A nanobody against a 21 kDa hemolysin

The target is a 21 kDa hemolysin, or possibly one domain of it, from an uncultured Candidatus Thioglobus species. Every structure and outcome here is computed, and none rests on a binding measurement.

Target sequence: MDDNSIAFSFFNWSGDDKMLENAHLNVLVHNKEVLITGEVPTIAAYNYITTQAPLQDVKIKKIINEVYIAPNSSLLSRAKDALITGEIDALFLGQQIFNPVHVKVTTENRTVYLMGSVTAREASKATKISSSVSGVKRIVKLFHYLKKRPAAEIAREKEKEAQKEQAAKLESQQVVIDAKKADLLRQIRALDPKGGTNF

Starting nanobody: QVQLVESGGGLVQAGGSLRLSCAASGSIANIYGMGWYRQAPGKQRELVATIRSDGSIKYADSVKGRFTISRDNAKNTVYLQMNSLKPEDTAVYYCRHLDQLFHIIDTYWGQGTQVTVSS

Predicted starting complex, target first:
């Protein structure tokens, strides 16, 4: 899967690069889009991530650099973040509005990041579930919104089809009327066999 | 969406030269960088040259001194001047555009142009 390959490239890069020695970085990859979270000590390190991240794998479609310029988070803070992510993932399995595999979740410093290709209704449900979890301070929505056909567009198509059916019905009614007129004229002519005046 | 139009590929004898062009158009936010990659049959796509919006340039070691990347900001176009071509340079050359809006980088690829260097 390309997302796993991309994640592996980032793991190798972050572990080998001396500019990132003092960074705390996490990566979430979904549909070749890469979310980078965590902390770096300087703006120079932050900018370095922006310049180097697109170069780590040719398959990358997007980099989202959500890294903070701050001291690295504590182990306790990271444990709280992992518990939040775990609870959100569990709640996603227990609902029926969207397929949980379509929404990826990570938590950094009590900020929940949501990624996926979903409808607005599915995104709203995922967001509401995430906000209900104790300890969540902020939610960042990174969805690609799938369109569903607007109700008005569906109604217009049904209306067009009904208009076609009505037009076809009116045409067939006109054919019947014309046939009745022709038949009536034949009956009138039959009552006047000498070719006299017609009605 | 950003569209990339590549041109300038073709067949050339070893020692010859080609100049590739790549013009970017469409909904461009900020050009963070543009560059060239290449992919030979059976190999992975590899970096050839990049130029950033700040003017910084990077070349693959295999092309340093032979290839030159340049840009025309008014036309949103990047060029690759390829001199002293070798059969090993035979590949499909792809333009890459890095478009930045805030903390997000979107990447785009061209369709590729074939470069064939005969011995």

Numbering runs sequentially along each chain rather than following an antibody scheme. The binder's CDR3 lies alongside a target strand, with H103, I105 and T107 pairing backbone to backbone with target N65, I63 and K61. Binder Y32, R52, R96 and L98 meet a neighbouring target helix at T50, T51 and P54, while framework residues Y37, R45 and W109 gather around V58 in a target loop. All substitutions are made in the binder, on the best version so far, called the working design.

In CDR2, R52 rests on target T51. In CDR3, R96 hydrogen-bonds to the backbone of target P54, and I105 packs against target T50 and I63. Should R52K/R96K/I105K be considered a predicted downgrade?

Result: Yes, a large one, with no reliable pose. Burying lysine's charge in place of isoleucine is a plausible cause, though the substitutions cannot be separated.

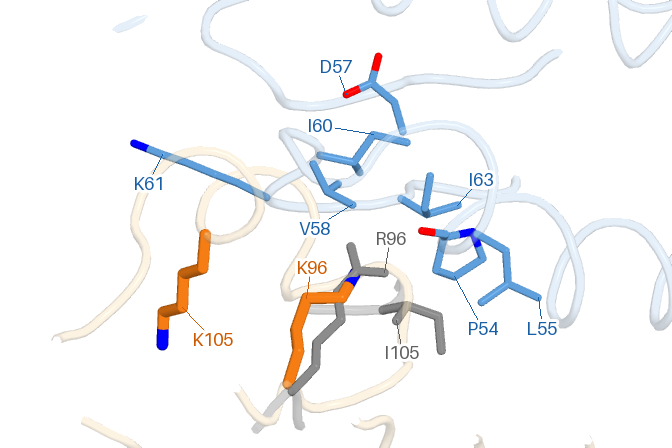
I105K and R96K overlaid on the earlier pose near target P54, I60 and I63, with old side chains gray, new ones orange and target residues blue. Only one of the repeated predictions is pictured each time, with dashes for its possible hydrogen bonds; a bond that most other predictions lack is treated as absent in the text.

Besides pairing with target K61, binder T107 hydrogen-bonds to the backbone of target I60 and K61. Is R52S/I105L/T107L, which also alters the contacts with target T51, T50 and I63, expected to keep, gain or lose binding?

Result: It is likely to lose binding. Both leucines keep their backbone pairing and reach target P54, but L105 no longer packs on T50 or I63, and S52 has no lasting contact. The pose shifts, costing binder Y32 its packing on T51 and R96 its bond to P54, so the new shapes may fit less well.

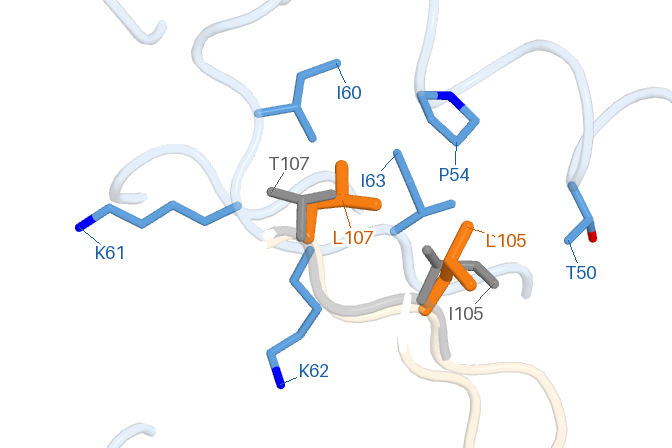
T107L and I105L beside target P54, I60, K61 and I63.

Were the binder to carry I105V/T107R, changing the residues paired with target I63 and K61, how would it fare?

Result: Likely far worse than the working design, as no dependable pose emerges. Valine may underfill the space between helix and strand, and arginine brings positive charge near the target's lysines.

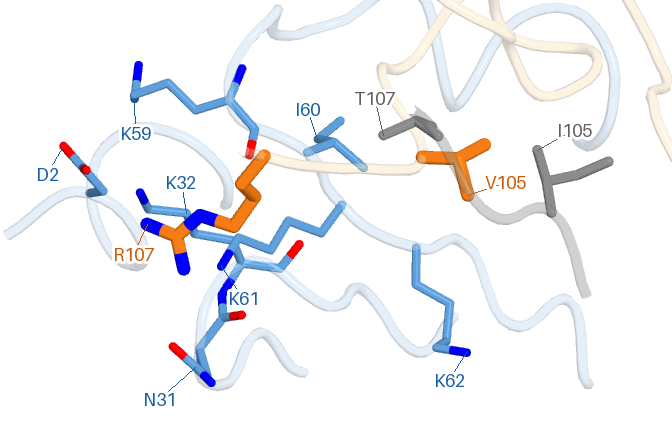
T107R and I105V overlaid on the earlier pose near target K59, K61 and K62.

Binder H103 packs against target N65 and E66 and hydrogen-bonds to E66. Is H103L/I105Y, which also replaces the isoleucine on target T50 and I63, predicted to be favourable or unfavourable?

Result: Strongly unfavourable, and the binder cannot be placed with confidence. Leucine's side chain cannot hydrogen-bond to E66, and tyrosine may be too bulky at 105.

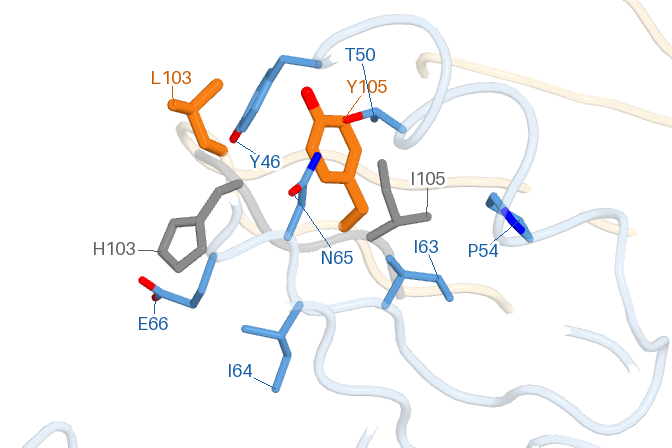
I105Y and H103L overlaid on the earlier pose near target T50, I63, N65 and E66.

Binder L98 in CDR3 leans on target P54, while R52 and I105 meet the same helix at T51 and T50. Is R52H/L98F/I105L predicted to be an improvement?

Result: No, a long step backward, leaving the pose uncertain. L105 still allowed a pose earlier, so H52, the larger F98 or the combination may be the added burden.

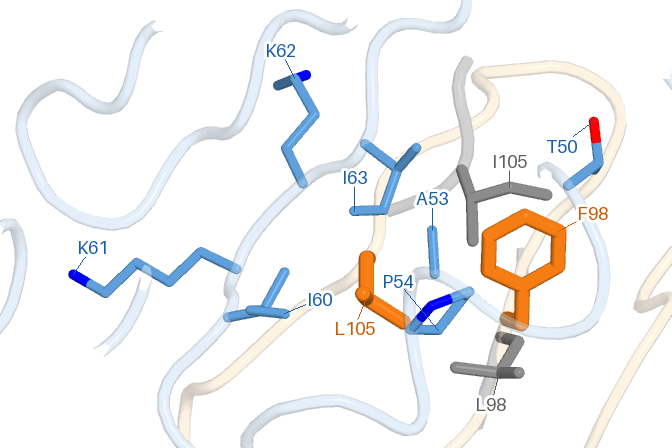
I105L and L98F overlaid on the earlier pose near target T50, P54 and I63.

Is H103T, changing only the histidine against target N65 and E66, expected to bind worse?

Result: Yes, far worse, with no convincing pose. This position is sensitive on its own. Threonine is polar, but its short, branched side chain may fail to reach E66.

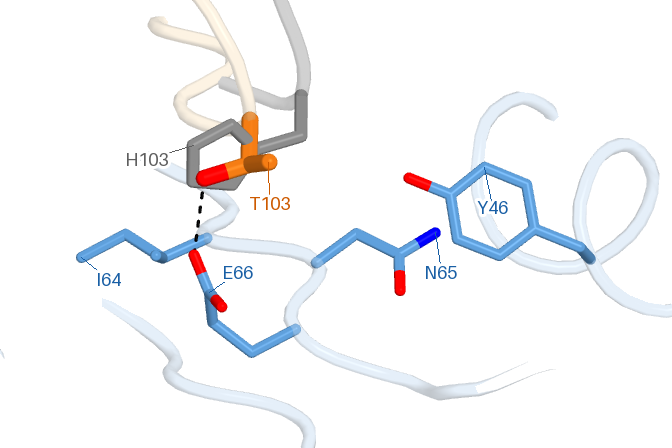
H103T with target I64, N65 and E66.

Binder Q100 in CDR3 only grazes target T50, whereas I105 packs against it and I63. Should Q100Y/I105K count as a predicted downgrade?

Result: Yes, a severe one, without a trustworthy pose. Lysine at 105 is again a suspect, and the tyrosine's own effect is unknown.

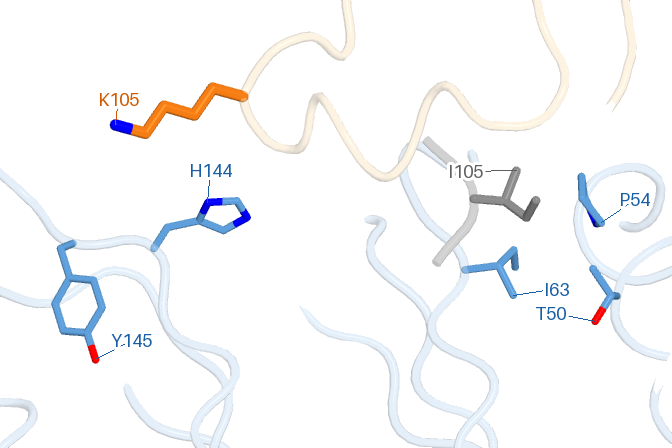
I105K overlaid on the earlier pose near target T50, P54 and I63.

Binder K58 in CDR2 has no regular contact, R96 bonds to target P54, and H103 bonds to target E66. Is K58R/R96W/H103Y expected to keep, gain or lose binding?

Result: It is likely to lose a great deal, and no pose is well supported. Tryptophan may not reproduce arginine's backbone bond, and tyrosine may crowd the end of the strand.

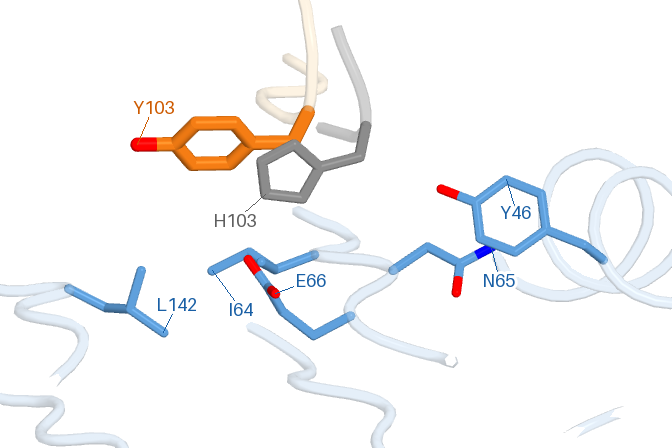
H103Y overlaid on the earlier pose near target Y46, N65 and E66.

How would the binder fare with H103N, replacing the ring that lies against target N65 and E66?

Result: Likely better, and it becomes the working design. N103 retains the pairing with N65 and the hydrogen bond to E66, and adds a bond to the N65 backbone. Its compact amide can both donate and accept, apparently with a geometry that threonine lacks.

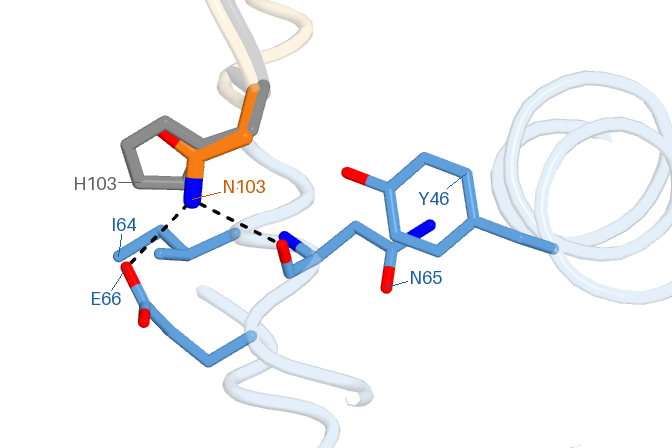
H103N with target I64, N65 and E66.

In CDR1, A29 makes no persistent contact, while Y32 now packs on target T51 and hydrogen-bonds to its side chain and backbone. Is A29S/Y32Q predicted to be favourable or unfavourable?

Result: Favourable, and both substitutions are carried forward. S29 has no regular contact either, Q32 merely brushes target T50 and T51, and binder I105 regains packing on target I63. Removing the ring may let CDR3 settle, but the contacts do not clearly explain the gain or which substitution provides it.

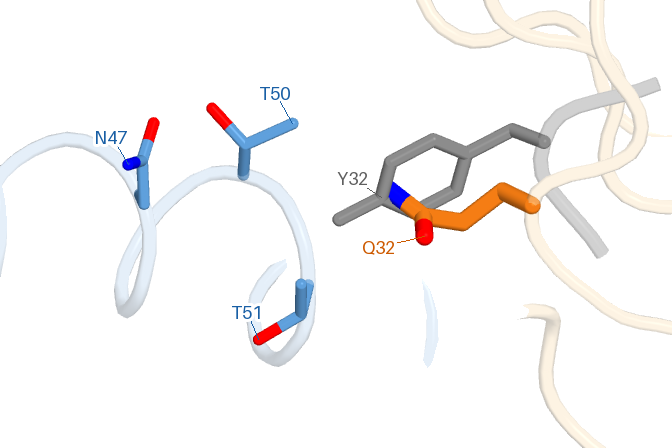
Y32Q with target N47, T50 and T51.

Binder R52 now only skims target T51 and L55, I105 packs on target T50, P54 and I63, and D106 forms a salt bridge with target K62. Is R52Y/I105Q/D106E predicted to be an improvement?

Result: No, a major step backward, with no settled pose. Glutamine puts a polar group in a largely nonpolar spot, and glutamate's extra length may misplace the salt bridge.

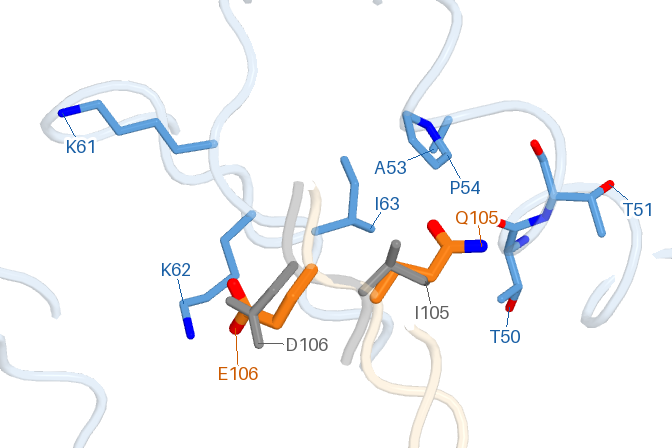
I105Q and D106E overlaid on the earlier pose near target T50, P54, K62 and I63.

Is T107A, removing the hydroxyl that bonds to the backbone of target I60 and K61, expected to bind worse?

Result: No, about equally, and the working design stays unchanged. Alanine still pairs with K61 and packs against it, which suggests that the main chain matters more here than the hydroxyl.

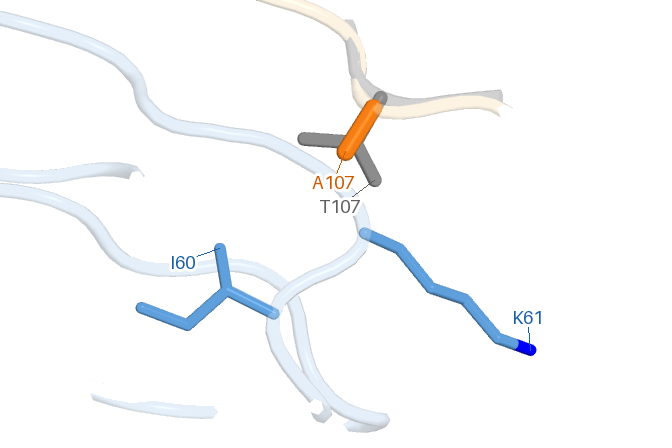
T107A with target I60 and K61.

Binder R52 lightly touches target T51 and L55, and N103 hydrogen-bonds to target N65 and E66. Should R52Y/N103I be considered a predicted downgrade?

Result: Yes, a large one. Y52 packs on T51 and bonds to its backbone, and binder R96 gains a bond to the target I60 backbone, but binder I105 loses target P54. I103 keeps the backbone pairing and touches E66, yet forfeits asparagine's side-chain bonds. That is the likelier cause, given the sensitivity of 103, although tyrosine is not tested alone.

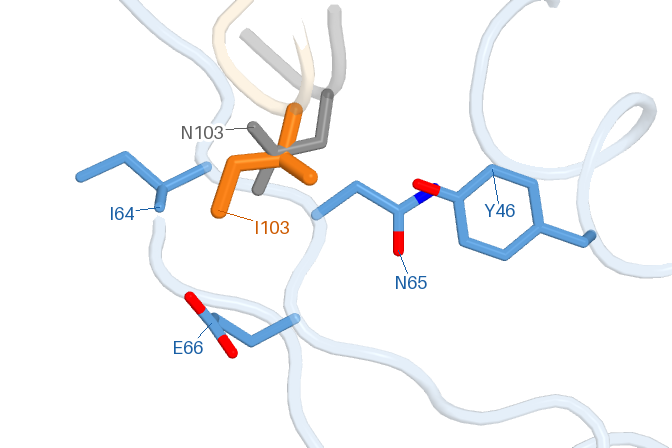
N103I with target I64, N65 and E66.

Binder I104 lies across target K62 and I64. Is I104H expected to keep, gain or lose binding?

Result: It is likely to keep it, and the working design retains isoleucine. Histidine covers the same residues and adds a hydrogen bond to K62, perhaps too exposed to water to help.

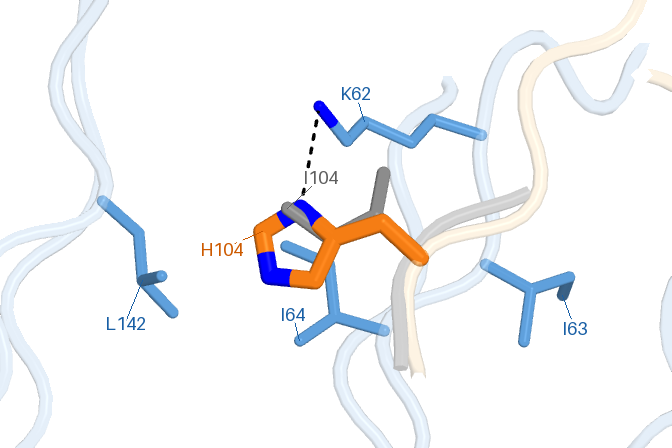
I104H with target K62 and I64, the old binder overlaid on the new pose.

Binder R52 skims target T51 and L55, Q100 grazes target T50, and T107 bonds to target I60 and K61. How would R52F/Q100L/T107A fare?

Result: Likely better, and all three substitutions are kept. F52 packs on T51 and L55, L100 packs on T50, and A107 maintains the pairing with K61. Binder R96 adds a bond to the I60 backbone. Since T107A alone looks neutral, the gain probably comes from nonpolar coverage of the helix by F52, L100 or both.

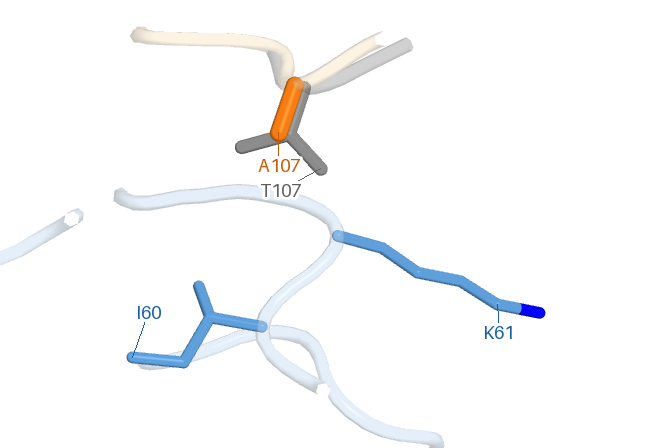
T107A beside target I60 and K61.

The best design overall carries A29S/Y32Q/R52F/Q100L/H103N/T107A. It has a confidently modelled interface and is predicted to bind far better than the start.

Final nanobody: QVQLVESGGGLVQAGGSLRLSCAASGSISNIQGMGWYRQAPGKQRELVATIFSDGSIKYADSVKGRFTISRDNAKNTVYLQMNSLKPEDTAVYYCRHLDLLFNIIDAYWGQGTQVTVSS

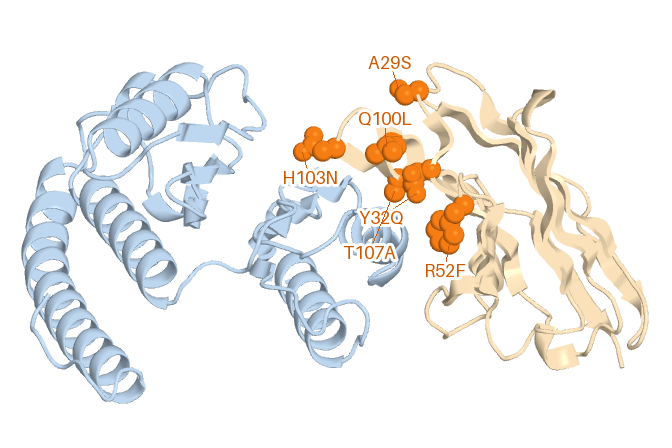
The whole final complex, with the target pale blue, the binder pale orange and side chains that differ from the start shown as orange spheres.

The predictions favour a CDR3 that pairs its backbone with target K61, I63 and N65. At binder 103 they prefer asparagine, which bonds to target N65 and E66. At 105 they favour keeping isoleucine against target T50, P54 and I63: every design replacing it does worse, though always with other substitutions present. Position 107 accepts threonine or alanine, and 104 accepts isoleucine or histidine.

On the target helix, the favoured design places nonpolar F52, L98 and L100 over T51, L55, P54 and T50, with Q32 also against T50. It keeps R96 bonded to the target backbone, D106 paired with target K62, and Y37 and W109 around target V58, though their individual worth is untested.

The clearest substitution to avoid is threonine at 103. On evidence from combinations only, the predictions also discourage nonpolar or large aromatic residues at 103, charged, polar or reshaped side chains at 105, long ones at 107, and replacing R96.